Substitutions in a nanobody against a DUF695 domain-containing protein

Target, a DUF695 domain-containing protein from Gammaproteobacteria: MPKISISCSNPVKDIEATKLLHKSLGWAVGNASNMLAMGERGFFYTCQLYLNDHMEHDKNIRAIIDFFQSKEIPLTIIEIGDDEEWGSIDPSNLDDIKISEELMLNELNSSGDYSD

Starting nanobody: QLQLQESGPGLVKPSETLSLTCTVSGGSVKLFLIFWGWIRQPPGKGLEWIGHIGYLGLVLYNPSLENRVTISVDTSKNQFSLKLSSVTAADTAVYYCARTENAGGEYDHRGQGTLVTVSS

The site on the target includes a loop and helix bearing Trp27, Asn31, Met35 and Met38, the stretch from Arg41 to Thr46, and a hydrophobic patch formed by Phe43, Ile78, Trp86, Ile89, Pro91 and Leu94. All structures and binding outcomes here are computed predictions, not measurements.

Each variant is compared with the parent sequence, the best design so far, and its substitutions carry forward only if it improves on that parent. Numbering is sequential along each chain and follows no antibody scheme.

The first variant is L56N, in CDR2, where the binder's Leu56 rests against target Met38 and Arg41. From what the model says, L56N likely enhances binding. Asn56 keeps both contacts, and it and its neighbor Tyr55 each gain a hydrogen bond to the backbone of target Arg41. The bonds may help, or the position may simply suit something smaller and less greasy than leucine. L56N joins the parent sequence.

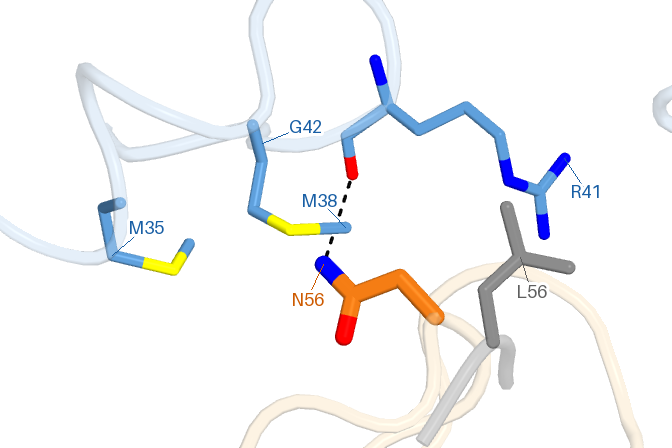
L56N near target Met38 and Arg41, with the old side chain in gray, the new one in orange and target residues in blue. Dashes in these pictures mark polar contacts in a single prediction; the description keeps to bonds found in a majority of the models.

L33N+L60I changes two binder leucines: Leu33 in CDR1 lies against target Phe43 and Trp86, and Leu60 in CDR2 against target Trp27, Asn31 and Met35. According to the structural model, the pair greatly decreases binding. Asn33 gains a hydrogen bond to target Ser5 but leaves Phe43, while Ile60 loses target Met35. The new bond probably cannot repay the lost hydrophobic contact, though the two effects cannot be separated.

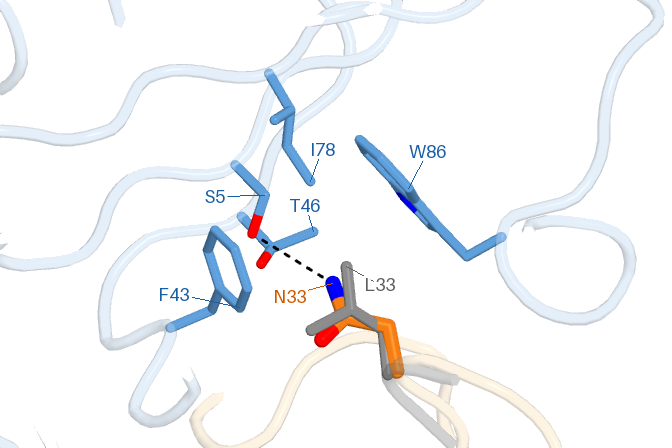
L33N among target Ser5, Phe43 and Trp86.

F32N+F35Y alters CDR1. The binder's Phe32 contacts the whole hydrophobic patch and shares a backbone hydrogen bond with target Gly87, whereas its Phe35 only grazes target Met35. Once these substitutions are made, the binder is predicted to grip far more loosely than the parent. No reliable bound arrangement emerges. A small amide seems a poor replacement for the ring in that patch, although F35Y is not tested alone.

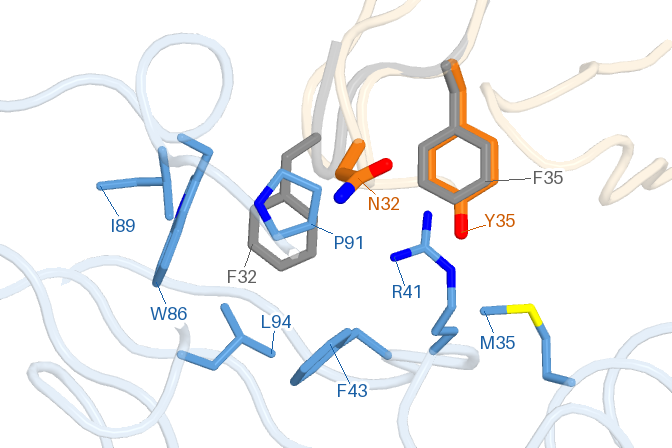
F32N+F35Y laid onto the parent's pose, near target Met35, Phe43 and Trp86.

N56G removes the binder side chain that touches target Met38 and bonds to the Arg41 backbone. Swap it in and the modelled binder ends up binding much like the parent, which keeps Asn56. Gly56 hardly reaches Met38, and the binder's Tyr55 trades its bond to target Arg41 for contact with Pro91. Those hydrogen bonds therefore look dispensable, and L56N may have helped mainly by removing leucine.

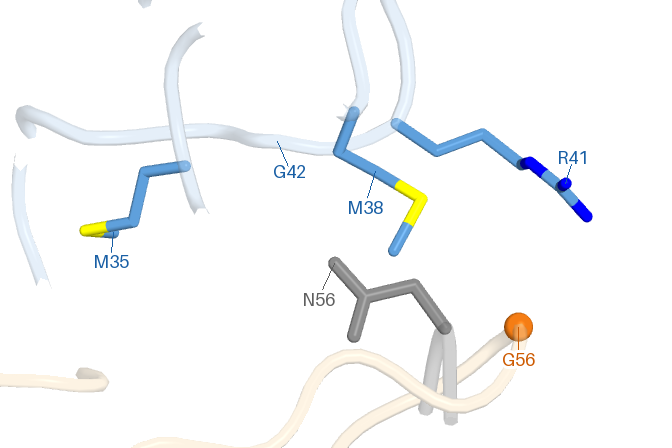
N56G beside target Met38, Arg41 and Gly42.

F32I+Y55F replaces the binder's ring in the hydrophobic patch and takes the hydroxyl from its Tyr55, which bonds to the target backbone at Arg41 and Phe43. Once both are in the sequence, affinity is expected to be much lower. The model cannot place this binder with confidence. Phenylalanine has no side-chain hydrogen-bond donor and isoleucine fills less space than a ring, so either change could contribute.

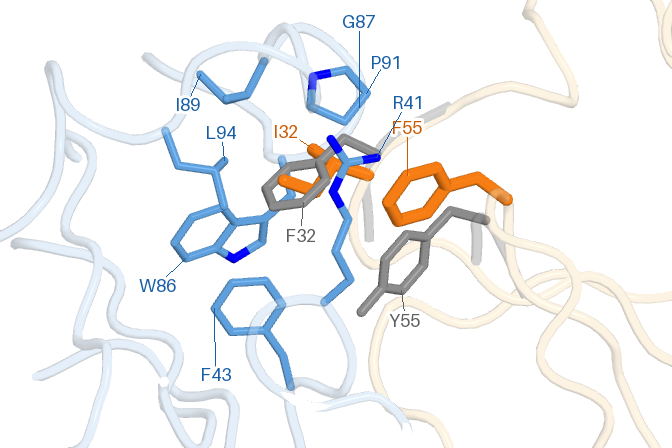
F32I+Y55F near target Arg41, Phe43, Trp86 and Pro91.

F32I alone changes the binder's contact with the patch while leaving Tyr55 intact. From what the model says, it likely diminishes binding severely. The bound position is again uncertain, so this substitution is enough to cause a large loss. Hydrophobicity alone appears insufficient: a short, branched side chain probably cannot span the patch as a flat ring does.

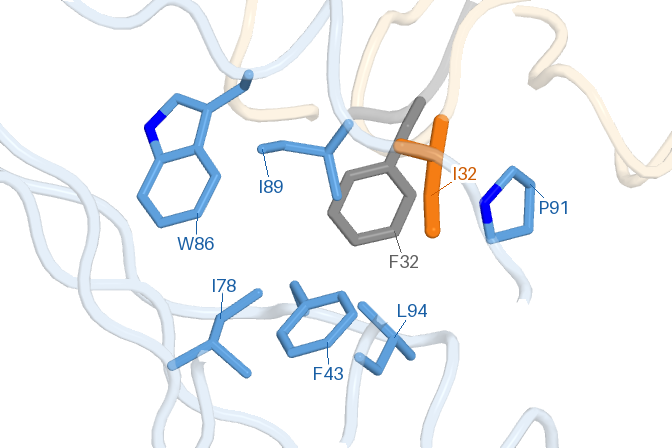
F32I among target Phe43, Ile78, Trp86, Ile89, Pro91 and Leu94.

L33W+L60Q enlarges the binder's Leu33, beside target Phe43 and Trp86, and puts an amide in place of its Leu60, beside target Trp27, Asn31 and Met35. According to the structural model, binding decreases sharply. There is no dependable complex to inspect. Tryptophan may crowd a space that fits leucine, and glutamine may be too polar for its neighbors.

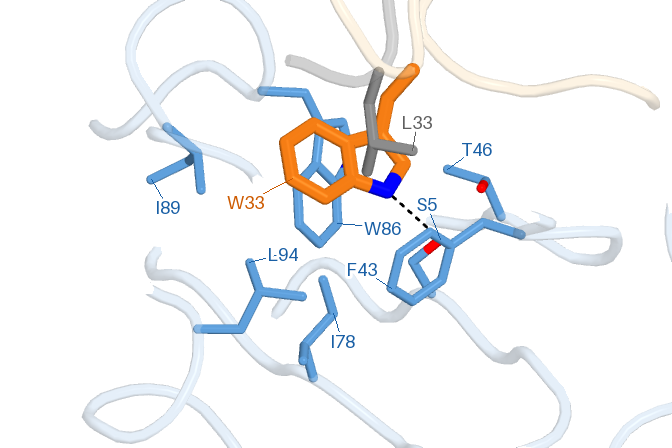
L33W near target Phe43, Thr46 and Trp86.

F32S+L33F shifts the binder's aromatic ring one position along CDR1, changing both residues that meet target Phe43 and Trp86. Swap in the pair and the prediction is a far weaker binder. Its placement is unresolved, but a ring at position 33 apparently cannot make up for a small, polar serine at 32.

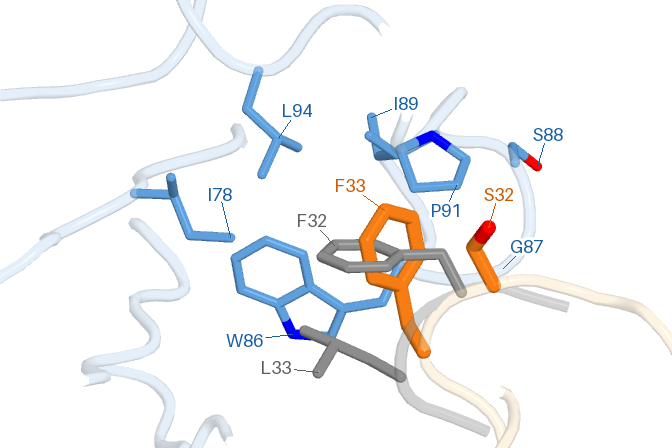
F32S+L33F laid onto the parent's pose, near target Ile78, Trp86 and Ile89.

L31N+L33D replaces the binder's Leu31, which lies over target Gly87, and its Leu33, which meets target Phe43 and Trp86. With both in the sequence, computed affinity is much lower. The model settles on no trustworthy binding mode. Aspartate is the likelier cause, since pressing a charge against aromatic rings strips away its water without supplying a partner.

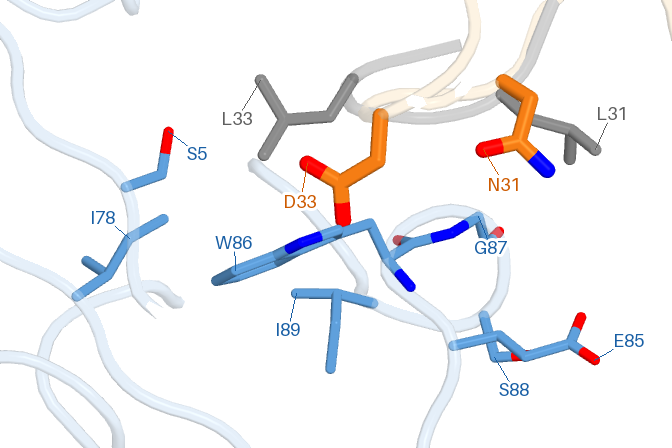
L31N+L33D laid onto the parent's pose, near target Glu85, Trp86 and Gly87.

N102L moves to CDR3, where the binder's Asn102 hydrogen-bonds to the backbone of target Thr46. Once it is made, the binder is expected to hold the target more loosely than the parent does. Leu102 loses the bond and merely brushes target Trp27 and Phe43. It seems to give up a polar contact for too little packing in return.

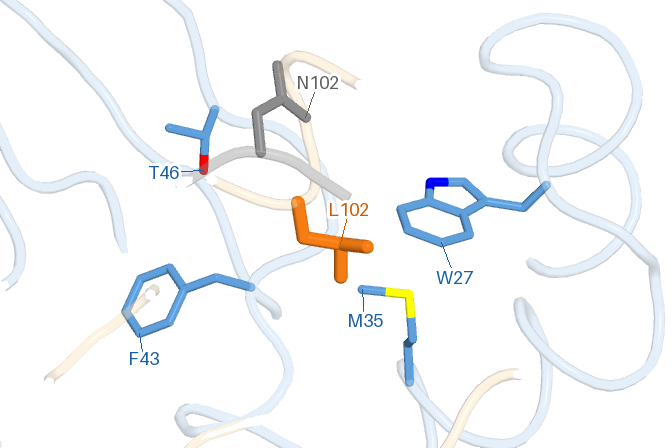
N102L near target Trp27, Phe43 and Thr46.

F32I+N102Y changes both the binder's ring in the hydrophobic patch and its asparagine bonded to target Thr46. From what the model says, the combination likely diminishes binding by a wide margin. No contacts can be assigned reliably. The result resembles F32I alone, so it shows little about tyrosine except that it offers no rescue.

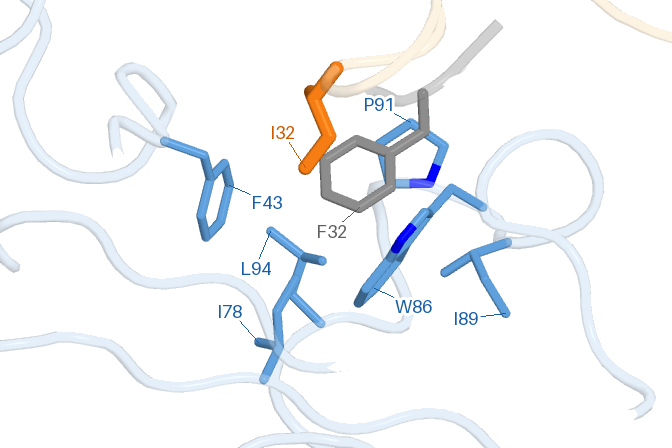
F32I with target Phe43, Trp86, Ile89 and Leu94.

I34Q+L60E puts polar side chains at the binder's Ile34, against target Gly87, and Leu60, against target Trp27, Asn31 and Met35. According to the structural model, this decreases binding. Gln34 only skims the target, and Glu60 retains just Trp27. The binder also loses hydrogen bonds from Asn56 to target Arg41 and from Tyr61 to target Asn31, although its Val59 picks up the latter partner, and Phe32 slips off target Leu94. Reduced hydrophobic packing may be shifting the whole interface.

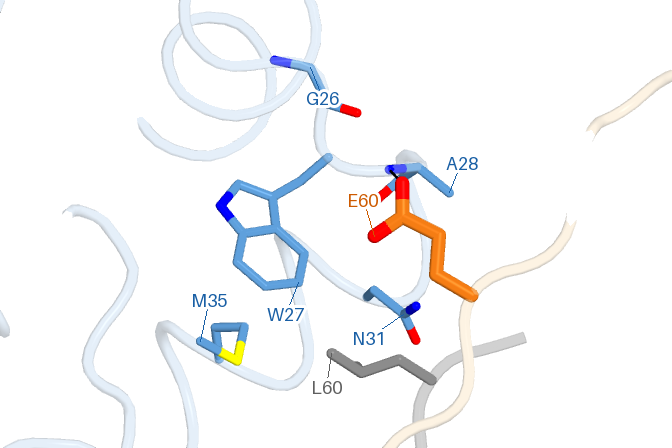
L60E near target Trp27, Asn31 and Met35.

L31N+N102A changes the binder's leucine over target Gly87 and its asparagine bonded to target Thr46. Swap these in and the nanobody ends up a weaker binder in the model. Its new Asn31 still touches Gly87, and Ala102 rests on Thr46 without a hydrogen bond. That missing bond would fit the N102L result, but L31N may share the cost.

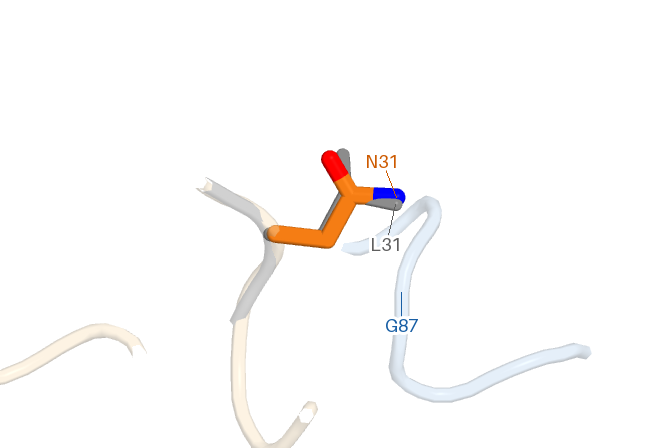
L31N beside target Gly87.

G104Q+E106D alters two residues in the binder's CDR3, neither of which contacts the target consistently. Once they are in the sequence, predicted affinity is higher. Gln104 lies against target Trp27 and hydrogen-bonds to both that residue and the Gly26 backbone, while Asp106 still has no lasting contact. Glutamine's added reach is the plausible explanation, though an indirect effect of E106D remains possible. Both join L56N in the parent sequence.

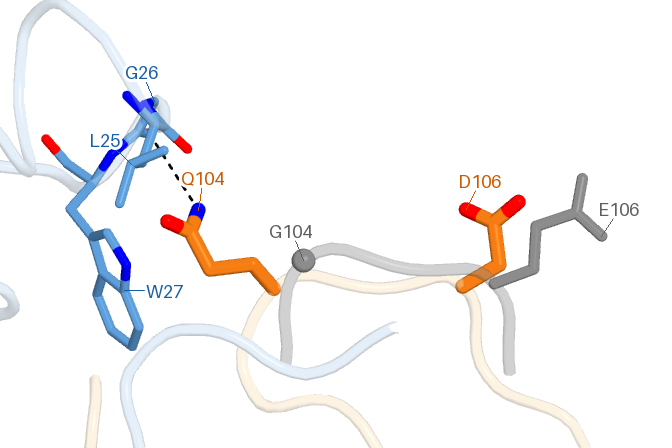
G104Q+E106D with target Leu25, Gly26 and Trp27.

L60G+N102S removes the binder's leucine against target Trp27, Asn31 and Met35 and shortens Asn102, which in this parent only grazes target Thr46. With these made, the modelled grip is far looser. Ser102 bonds to the Thr46 backbone, but Gly60 keeps only a faint touch on target Asn31. The hydrogen bond to Asn31 again passes from binder Tyr61 to Val59, and target Arg41 loses its packing with Tyr55 and its bond to Asn56. The missing leucine probably outweighs anything serine adds.

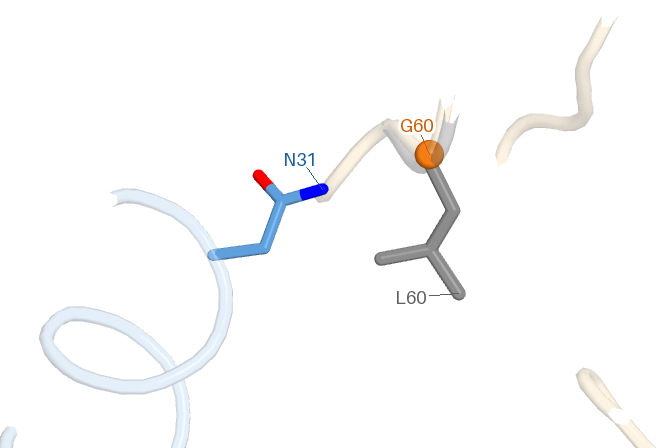
L60G beside target Asn31, with the parent binder laid onto the variant's pose.

L60E+N102M changes the same binder residues, the leucine by target Trp27 and Met35 and the asparagine by target Thr46. From what the model says, it likely diminishes binding greatly. Glu60 holds only Trp27, and Met102 scarcely reaches target Thr46 and Gln48. The same rearrangement appears around target Asn31 and Arg41. Binder Glu101 gains a salt bridge to target Lys3, and Leu58 meets target Asn31, but these apparently cannot replace the packing of Leu60.

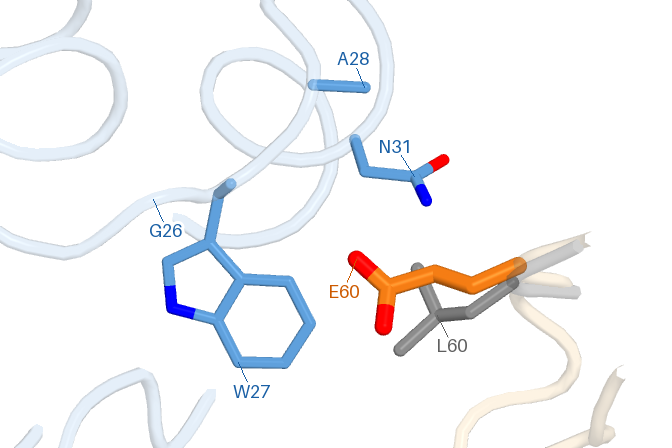
L60E near target Trp27 and Asn31, with the parent binder laid onto the variant's pose.

N56E+N102L replaces the binder's Asn56, which touches target Met38 and bonds to the Arg41 backbone, and its Asn102, in light contact with target Thr46. According to the structural model, binding decreases. Glu56 forms a salt bridge with Arg41, Leu102 rests on Thr46, and binder Glu101 bonds to the backbone of target Trp86. However, binder Tyr55 loses its bonds to target Arg41 and Phe43. That may offset the gains, though N102L was unfavorable alone in an earlier parent and could account for the loss.

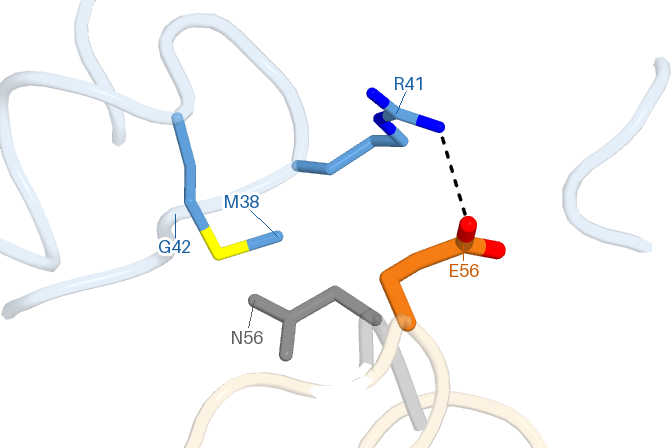
N56E beside target Met38, Arg41 and Gly42.

L33T shortens the binder's leucine against target Phe43 and Trp86 and adds a hydroxyl. Swap it in and the result is predicted to be a much weaker binder. No convincing complex forms in the model, but this single change shows that position 33 matters in itself. Together with the other replacements there, it suggests a need for a nonpolar side chain of leucine's size and shape.

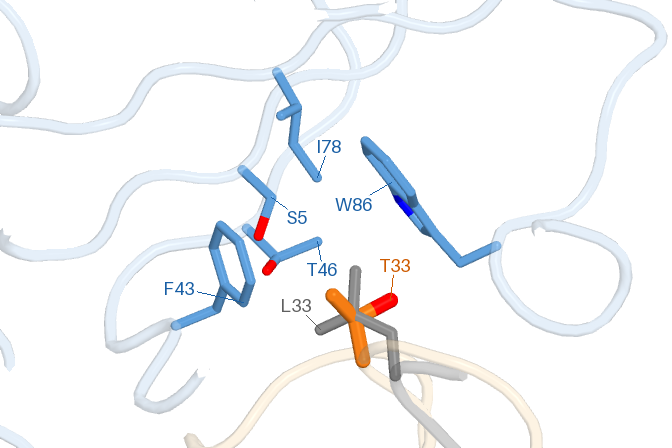
L33T among target Phe43, Ile78 and Trp86.

F35Y+T100S changes binder residues in CDR1 and CDR3 that have no consistent target contact in this parent. Once both are in the sequence, affinity is computed to be higher, and both are kept. Tyr35 just brushes target Met35 and Phe43, while Ser100 stays out of steady contact. Binder Asn102 and Ala103 settle against target Thr46 and Met35, respectively, but Tyr55 loses its bond to target Phe43 and Glu101 nears the like-charged target Glu85. These mixed contacts do not clearly explain the gain.

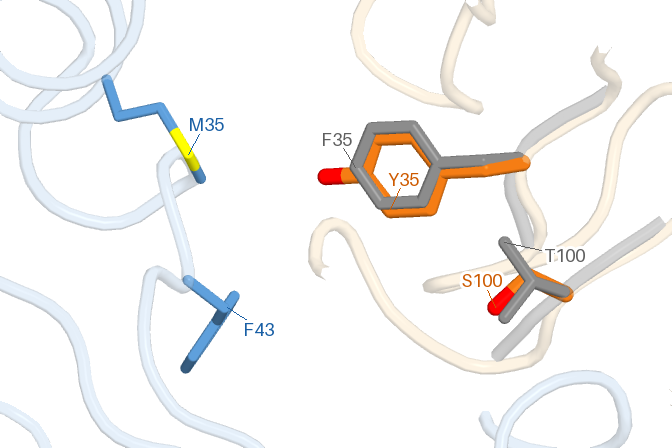
F35Y+T100S with target Met35 and Phe43.

The best design overall carries L56N+G104Q+E106D+F35Y+T100S and ranks far above the start in predicted binding. Its sequence is: QLQLQESGPGLVKPSETLSLTCTVSGGSVKLFLIYWGWIRQPPGKGLEWIGHIGYNGLVLYNPSLENRVTISVDTSKNQFSLKLSSVTAADTAVYYCARSENAQGDYDHRGQGTLVTVSS

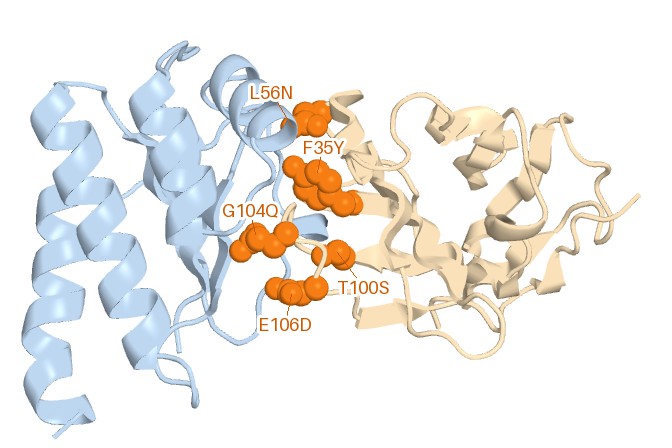
The final complex, with the target in pale blue, the binder in pale orange and the side chains that differ from the start as orange spheres.

Against this target, the predictions favor a binder built on well-fitted hydrophobic contacts. Position 32 needs an aromatic ring across the patch around target Phe43 and Trp86, with leucine beside it at 33. Leucine is also favored at 60, against target Trp27, Asn31 and Met35, although that evidence comes entirely from paired substitutions. Around this core, the predictions prefer asparagine or glycine at binder position 56, asparagine over leucine at 102, and a glutamine at 104 that reaches target Trp27. Gln104 is supported only together with Asp106, as Tyr35 is with Ser100, and no variant gives a reason to replace the binder's Leu31, Ile34 or Tyr55.

The changes to avoid are those that shrink, reshape or add polarity to binder positions 32, 33 and 60. In these models, a new hydrogen bond or salt bridge does not compensate for losing their packing.